Researcher: The target is a phage gp6-like head-tail connector protein from Bacillaceae: MDVQTIKIMLGITTDRHDAYLEEVIPLFIDFAKDYCNNRFLVDGEEKLPAGVKLFVAKAIEFNMSPSNLSARSMGDVSYSYETELPESVMRHLKPYRRLRVV

The starting antibody Fv, numbered sequentially along each chain, is: VH: QVQLVQSGGGVVQPRRSLRLSCAASGFTVRTYSIHWVRQAPGKGLEWVAVILARTDRKYYADSVKGRFTVSRDNSKNTLYLQMNSLRAEDTSVYYCARGRLILDSSGDVNLYFDTWGQGTLVTVSS VL: QPVLTQPPSASGSPGQRVTISCSGSSSNIGSNGVNWYQQLPGTAPKLLIYSNNKRPSGVPDRFSGSKSGTSASLAISGLQSEDEAVYYCAALDSRRPFDTVFGGGTKLTVL

Structure prediction before any mutation:
């Protein structure tokens, strides 16, 4: 999953966010792995399900929305991303959750 | 307390190599992008390189590309700058710095260095 | 040549307001946020302003930043002797993913 894939999925046509996307894509992949208790490895290689890829795209879309950016830039909040995501975004991960064993 | 403590500088002849170390405390180096910035004596700041959080992707300034290599040892919470084929113009104080990258309310990207190491002098002299 | 243009020096008396300019282009300041770093003599740079006008914790509100078009400005009000330092502006360059460009620095003298 790379910057160009996310840009296509979100209809982003400029390069001005490429550095941001390169930083945040692996962050949301790690988030998905931790939430799902699943590294998504097939034969030692990372293979993200389509629903997880959609989660990453939706999480980034949420963090880049004008209303969310405005809310986070007020007060002492300076983060460029949100890890408390709305249910409409989080629902994409629920089918991939694994129970913790042991 | 977030800190970056540097070591490994010195005087070296042209075309030789040197490795700088940047030991972090108060945060996990895997989850931050770490940059190197240098300052020639009496001169301004020049960005050198970055190793990105999580993926370990690397980017270099044109002035050092092919000669310098950044790396990260997560088990030691330490960053390295390997400098090969050193030239007189590489003489500088080298800083490691923790990068933060955000979007502002207008959607503009901002990359800033919120924590700096104390600097390590490298002198390339024949 | 530094990519961002700053005056090489500035001065003011204690209590005065001083402004340091930074001029760039559409690929850096025009597209990306501006930071300011303070470098006291013999020390590493310290973040003073990020995202054009935001102060990290511990930076007094007498330091303020602004951006308009391809130019940025750092203002220091209530000037104090300990403000004597070199000040650098910086911004990401959109033509390269993580290439940060700096100004040449402005040496501030407190008279």
């Amino acid at each position: 999953m790379d910057v160009q894939t996310i840009k296509i999925m979100l209809g982003i046509t400029t390069d001005r966010h490429d550095a941001y996307l390169e930083e945040v894509i692996p962050l949301f992949i790690d988030f998905a792995k931790d939430y799902c208790n699943n590294r998504f490895l097939v034969d030692g290689e990372e293979k993200l399900p389509a629903g997880v890829k959609l989660f990453v795209a939706k999480a980034i879309e949420f963090n880049m929305s004008p209303s969310n950016l405005s809310a986070r830039s007020m007060g002492d909040v300076s983060y460029s991303y949100e890890t408390e995501l709305p249910e409409s975004v989080m629902r994409h991960l629920k089918p991939y959750r694994r129970l913790r064993v042991v | 307390q977030v800190q970056l403590v540097q070591s490994g500088g010195g005087v070296v002849q042209p075309r030789r190599s040197l490795r700088l170390s940047c030991a972090a405390s108060g945060f996990t180096v895997r989850t931050y992008s770490i940059h190197w910035v240098r300052q020639a004596p009496g001169k301004g700041l020049e960005w050198v390189a970055v190793i990105l959080a999580r993926t370990d992707r690397k980017y270099y300034a044109d002035s050092v590309k092919g000669r310098f290599t950044v790396s990260r040892d997560n088990s030691k919470n330490t960053l390295y700058l390997q400098m090969n084929s050193l030239r007189a113009e590489d003489t500088s104080v080298y800083y490691c710095a923790r990068g933060r990258l955000i979007l502002d309310s207008s959607g503009d990207v901002n990359l800033y260095f919120d924590t700096w190491g104390q600097g390590t002098l490298v002198t390339v002299s024949s | 040549q530094p990519v961002l243009t700053q005056p090489p020096s500035a001065s003011g008396s204690p209590g005065q307001r001083v402004t340091i300019s930074c001029s760039g282009s559409s690929s850096n300041i025009g597209s990306n946020g501006v930071n300011w770093y303070q470098q006291l003599p013999g020390t590493a740079p310290k973040l003073l302003i990020y995202s054009n006008n935001k102060r990290p914790s511990g930076v007094p509100d007498r330091f303020s930043g602004s951006k308009s078009g391809t130019s940025a400005s750092l203002a220091i009000s209530g000037l104090q002797s300990e403000d004597e330092a070199v000040y650098y502006c910086a911004a990401l360059d959109s033509r390269r993913p993580f290439d940060t460009v700096f100004g040449g620095g402005t040496k501030l003298t407190v008279l």

Modeller: All structures and outcomes here come from comparing computed models of the interface, not from measurement.

Researcher: What does heavy-chain Y59N/I102M/S105G with light-chain L92D do? Y59 hydrogen-bonds and packs with target E22, I102 has no steady partner, S105 grazes target L69, S70 and S73, and L92 grazes target A19.

Modeller: Predicted affinity is far lower than at the start, and no reliable binding mode emerges. Losing the tyrosine's contacts may contribute, but the mutations cannot be separated.

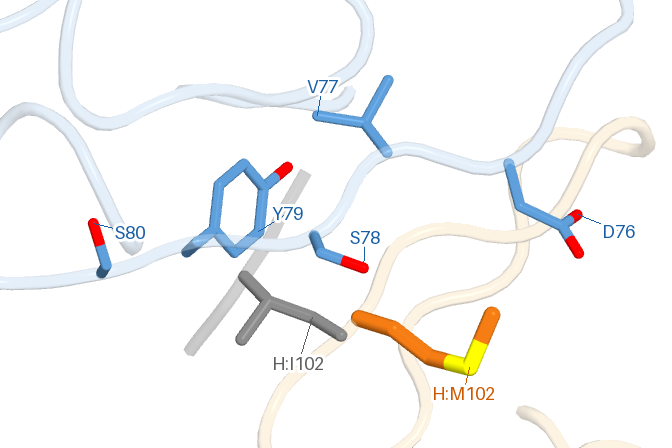
Heavy-chain I102M near target D76 to S80, with the old side chain gray, the new one orange and target residues blue. These views use one predicted model apiece and draw its polar contacts as dashes; a bond that most other predictions lack is treated as absent in the text.

Researcher: And heavy-chain S105R alone, replacing that CDR-H3 serine beside target L69, S70 and S73?

Modeller: It scores far below the starting design. Arginine rests against target S70, but heavy-chain S33 loses its hydrogen bond to target E23, and heavy-chain L52 leaves target E22. The long, positive side chain may shift the antibody.

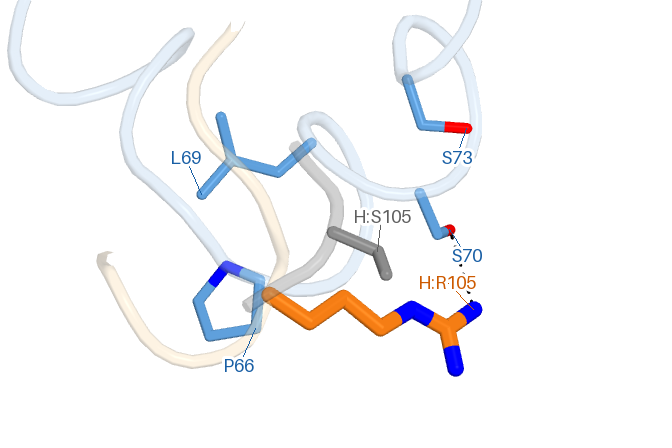
Heavy-chain S105R near target P66, L69, S70 and S73.

Researcher: What about heavy-chain S105E, at the same lightly touching serine?

Modeller: This mutant is predicted to bind better and becomes the current lead. Glutamate packs against target L69 and S70, heavy-chain R100 gains a hydrogen bond to target S78, and heavy-chain L101 reaches target V77. Glutamate probably offers more reach than serine without arginine's bulk or positive charge.

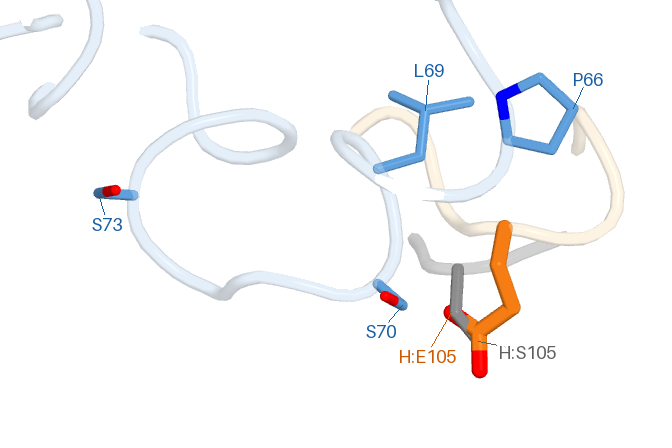
Heavy-chain S105E near target P66, L69, S70 and S73.

Researcher: Heavy-chain L101 lies against target A19, Y20, E23 and V77, sharing a backbone hydrogen bond with V77. How does L101F fare?

Modeller: It is expected to be a much weaker binder. The ring keeps the other three partners but loses target V77, and hydrogen bonds to target E23 and S78 disappear elsewhere. It may be too bulky to sit against this helix.

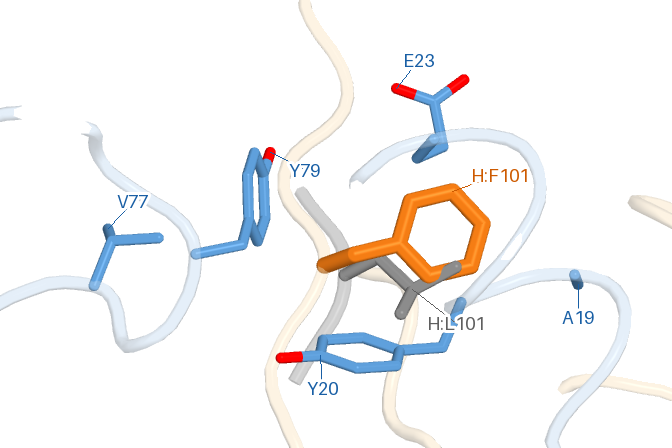
Heavy-chain L101F among target A19, Y20, E23 and V77.

Researcher: Consider heavy-chain Y32L/Y59T with light-chain Y50N/F98S. Y32 brushes target S78, Y59 bonds to target E22, framework Y50 has no stable contact, and F98 covers target A19, E22 and E23.

Modeller: That scores far below the current lead, with no dependable placement. Stripping two aromatic rings from around target E22 is a plausible cause.

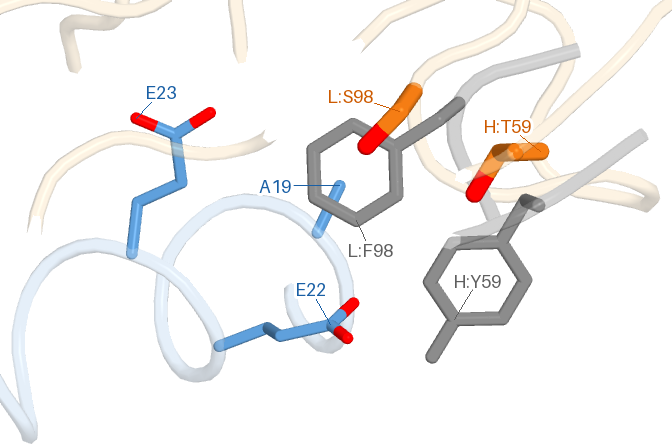
Light-chain F98S and heavy-chain Y59T near target A19, E22 and E23.

Researcher: How about heavy-chain Y59F/R100P? Y59 bonds to target E22, while R100 forms a salt bridge with target D76 and bonds and packs with target S78.

Modeller: Predicted affinity is about unchanged, so the current lead stays. Phenylalanine still packs against target E22, whereas proline makes no lasting contact and neighbouring contacts with target D76 and V77 fall away. The tyrosine hydroxyl and the arginine both seem dispensable.

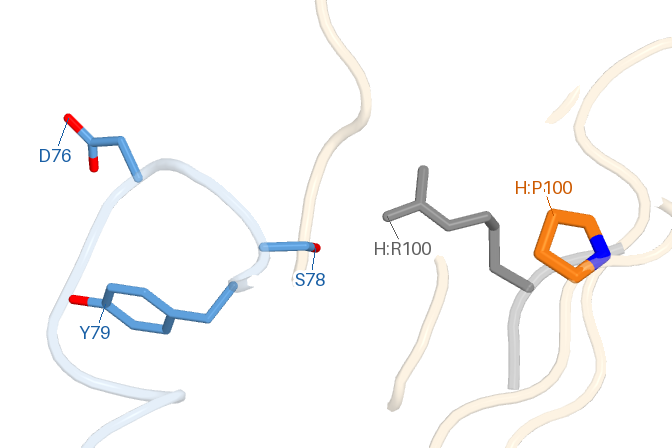
Heavy-chain R100P near target D76, S78 and Y79.

Researcher: Take heavy-chain R57K/D104N/E105R with light-chain T100V. R57 packs and forms a salt bridge with target E22, D104 skims target L69, E105 contacts target L69 and S70, and T100 has no regular partner.

Modeller: It is predicted to bind far worse, and its position is uncertain. Arginine at heavy-chain 105 is the natural suspect, having fared badly alone.

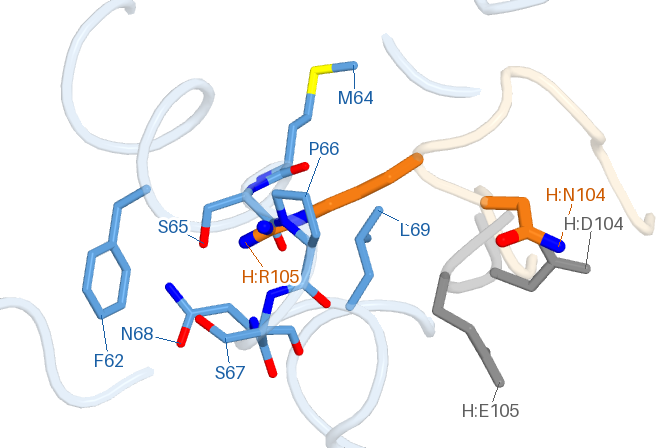
Heavy-chain D104N/E105R laid onto the earlier design's pose, near target M64 to L69.

Researcher: What of heavy-chain L103G with light-chain F98Y? L103 nestles among target H17, Y20, M64 and L69, with a backbone bond to target G75. F98 covers target A19, E22 and E23.

Modeller: Predicted affinity is much lower, with no convincing complex. Glycine probably removes a hydrophobic anchor and loosens CDR-H3, though the added light-chain hydroxyl could also matter.

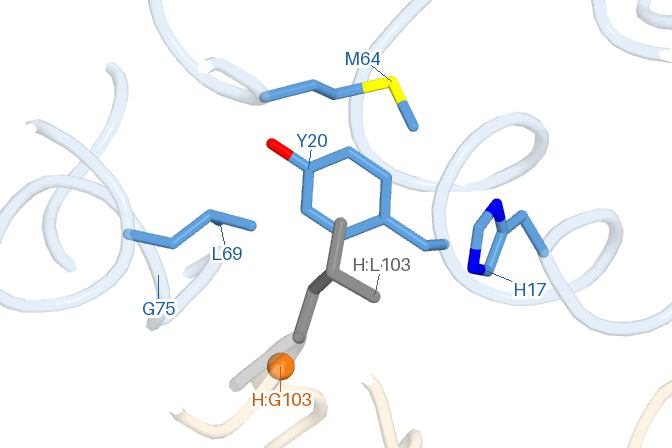
Heavy-chain L103G laid onto the earlier design's pose, among target H17, Y20, M64 and L69.

Researcher: And heavy-chain R57Y/Y59N/D104F with light-chain S31Y? R57 and Y59 both hold target E22, while D104 only brushes target L69 and S31 target R16.

Modeller: This mutant scores far below the current lead and cannot be placed reliably. My inference is that removing two CDR-H2 partners of target E22 is costly, although the rings added elsewhere might also crowd the interface.

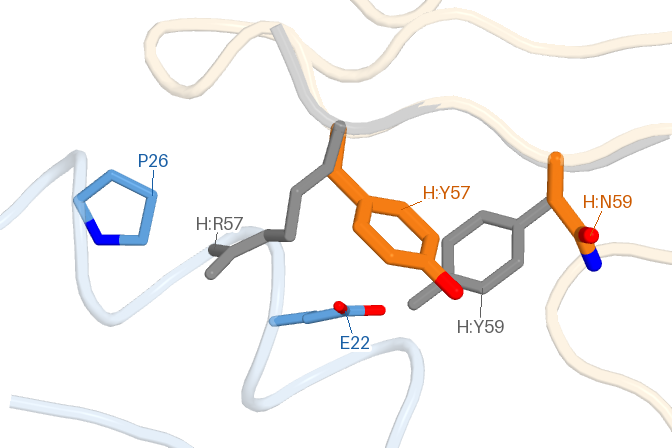
Heavy-chain R57Y/Y59N laid onto the earlier design's pose, near target E22 and P26.

Researcher: What happens with heavy-chain R54W and light-chain Y50K? R54 lies across target P26 and L27 and pairs with target D30. Y50 makes no consistent contact.

Modeller: A far weaker binder is expected, with no trustworthy arrangement to inspect. Tryptophan cannot replace the salt bridge, which may explain it, but the framework mutation could share responsibility.

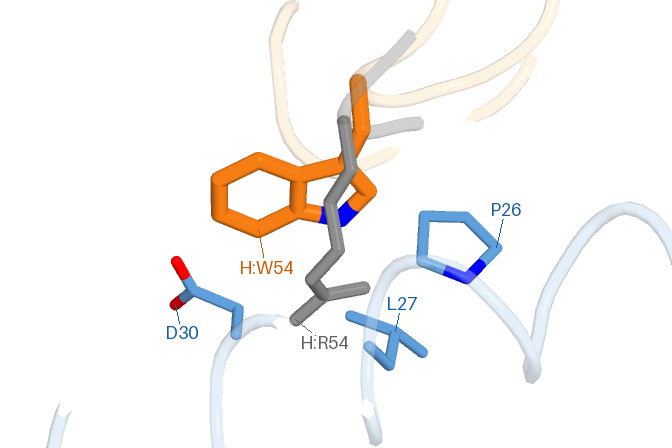
Heavy-chain R54W near target P26, L27 and D30.

Researcher: How does heavy-chain L103Y/D108Q compare? L103 sits among target H17, Y20, M64 and L69, and D108 forms a salt bridge with target R16.

Modeller: It is predicted to bind much worse, and no clear binding mode appears. Tyrosine may overfill the leucine's site, while glutamine gives up a charge pair; neither effect is isolated.

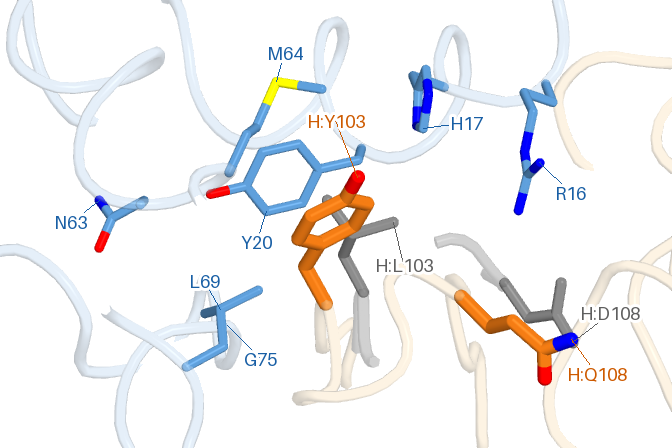
Heavy-chain L103Y/D108Q near target R16, H17, Y20, M64 and L69.

Researcher: What about heavy-chain Y59D/I102L? Y59 bonds and packs with target E22, and I102 now leans on target D76.

Modeller: Predicted affinity is lower. Leucine keeps the contact with target D76, but aspartate finds no partner. Heavy-chain L52 and R57 also stop packing against target E22, and heavy-chain S33 loses its bond to target E23. A negative charge beside these glutamates is probably repelled.

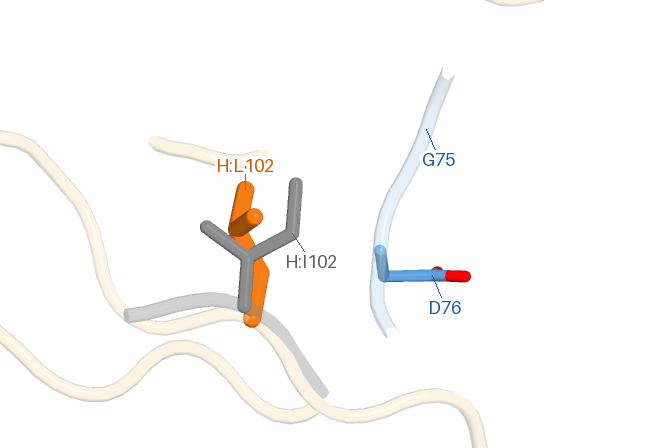
Heavy-chain I102L near target G75 and D76.

Researcher: Consider heavy-chain G107Q with light-chain S94Y. G107 bonds to target H17 through its backbone, and S94, in CDR-L3, has no steady partner.

Modeller: The pair is expected to give a stronger binder, and both join the current lead. Glutamine makes backbone bonds to target R16 and H17, and its side chain bonds to target H17 and the backbone of target M64. Tyrosine lies against target D15 and R16. Both seem to reach surface that small residues left unused, so either could be responsible.

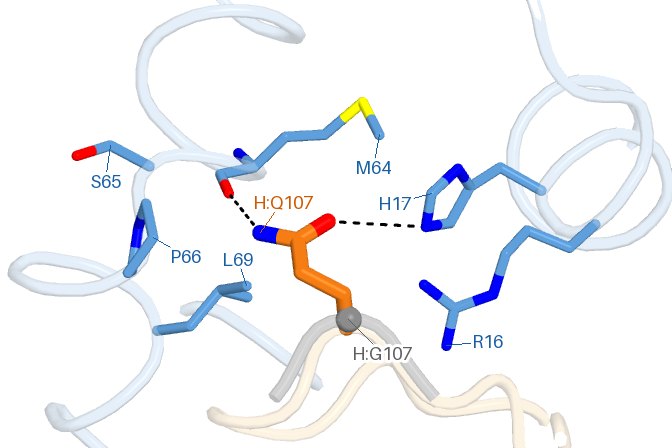
Heavy-chain G107Q near target R16, H17, M64 and L69.

Researcher: Heavy-chain L101 now touches target A19, Y20 and E23. What does L101Y do?

Modeller: It scores far below the current lead. Tyrosine keeps target E23 and engages target V77, but leaves target A19 and Y20, while light-chain F98 loses target E23. As with phenylalanine, an aromatic ring seems too large here.

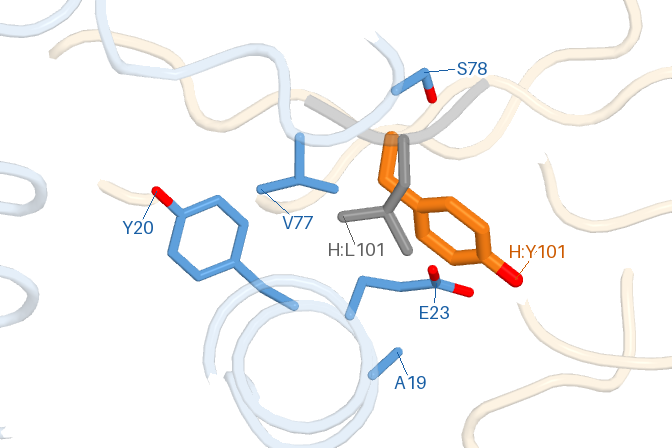
Heavy-chain L101Y among target A19, Y20, E23 and V77.

Researcher: And heavy-chain R57K/L101I with light-chain L92G/F98H? R57 pairs with target E22, L101 touches target A19, Y20 and E23, L92 grazes target A19, and F98 covers target A19, E22 and E23.

Modeller: Predicted affinity is higher, making this the current lead. Lysine keeps the salt bridge, isoleucine keeps leucine's partners, and glycine has no steady contact. Histidine packs against target A19 and E22 and hydrogen-bonds to the latter, while light-chain P97 reaches target A19. A better fit around this helix may outweigh the bonds lost to target R16 and S78, but no single mutation can take credit.

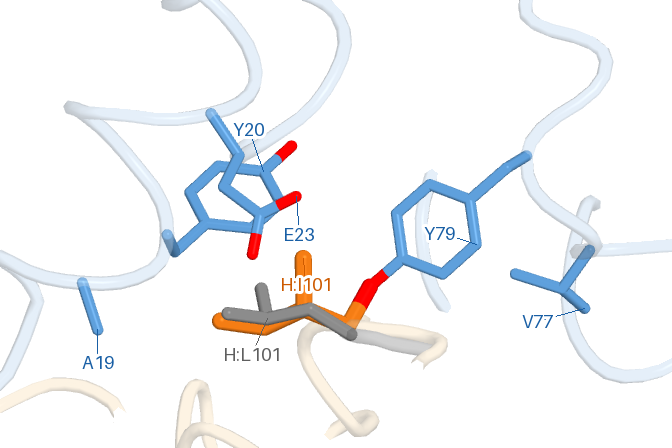
Heavy-chain L101I among target A19, Y20, E23 and V77.

Researcher: Heavy-chain S33, in CDR-H1, hydrogen-bonds to target E23. How does S33Y fare?

Modeller: It is predicted to bind far worse. Tyrosine packs against target E23 and bonds to its backbone instead, and heavy-chain E105 gains a bond to target S73. These contacts do not readily explain the drop, though the site may need a small partner for the carboxylate.

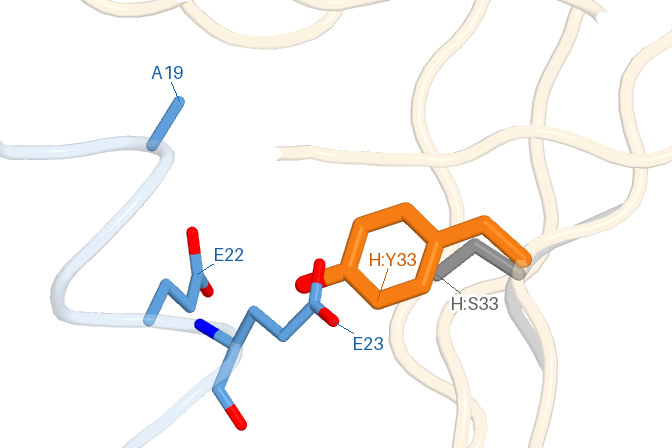
Heavy-chain S33Y near target A19, E22 and E23.

Researcher: What about heavy-chain E105Q, where the glutamate now rests against target S70?

Modeller: It scores about level with the current lead, which is kept. Glutamine makes the same contact, and heavy-chain R100 regains its bond to target S78. Size therefore seems to matter more here than negative charge.

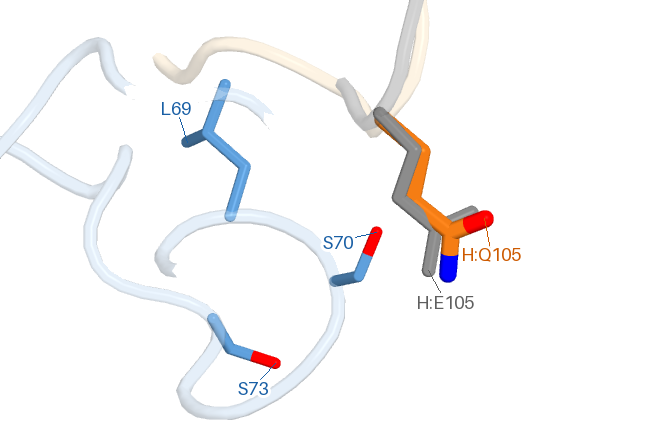
Heavy-chain E105Q near target L69, S70 and S73.

Researcher: Which design comes out best overall?

Modeller: The one carrying heavy-chain R57K/L101I/S105E/G107Q and light-chain L92G/S94Y/F98H. Its interface is confidently modelled, and its predicted affinity is far higher than the starting design's.

Its sequence is: VH: QVQLVQSGGGVVQPRRSLRLSCAASGFTVRTYSIHWVRQAPGKGLEWVAVILARTDKKYYADSVKGRFTVSRDNSKNTLYLQMNSLRAEDTSVYYCARGRIILDESQDVNLYFDTWGQGTLVTVSS VL: QPVLTQPPSASGSPGQRVTISCSGSSSNIGSNGVNWYQQLPGTAPKLLIYSNNKRPSGVPDRFSGSKSGTSASLAISGLQSEDEAVYYCAAGDYRRPHDTVFGGGTKLTVL

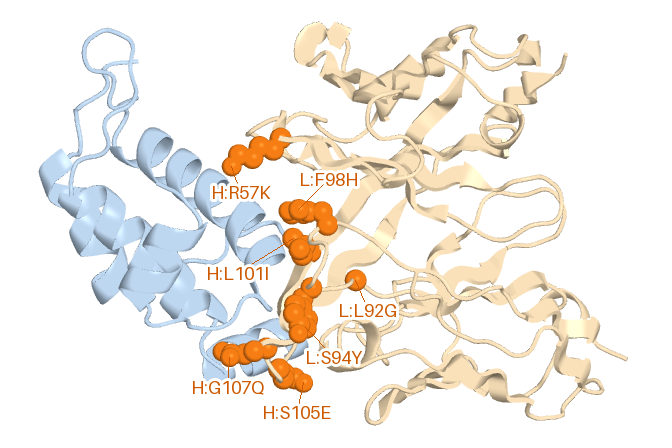
The whole final complex, with the target pale blue, the binder pale orange and side chains that differ from the start as orange spheres.

Researcher: What does this target want from a binder?

Modeller: The predictions favor positive charges and hydrogen-bond donors along its acidic helical face. Target E22 takes heavy-chain K57, an aromatic ring at heavy-chain 59 and light-chain H98. Target E23 takes the small heavy-chain S33, and target D30 pairs with heavy-chain R30 and R54. Around target Y20, aliphatic side chains are preferred: leucine or isoleucine at heavy-chain 101 and leucine at heavy-chain 103.

At the edges, the predictions favor glutamate or glutamine at heavy-chain 105 and, judged only as a pair, heavy-chain Q107 with light-chain Y94. They disfavor aromatic rings at heavy-chain 101, tyrosine at heavy-chain 33 and arginine at heavy-chain 105. Less certainly, since the evidence comes from combined mutations, they argue against replacing heavy-chain R54 or L103, or putting a short polar or acidic residue at heavy-chain 59.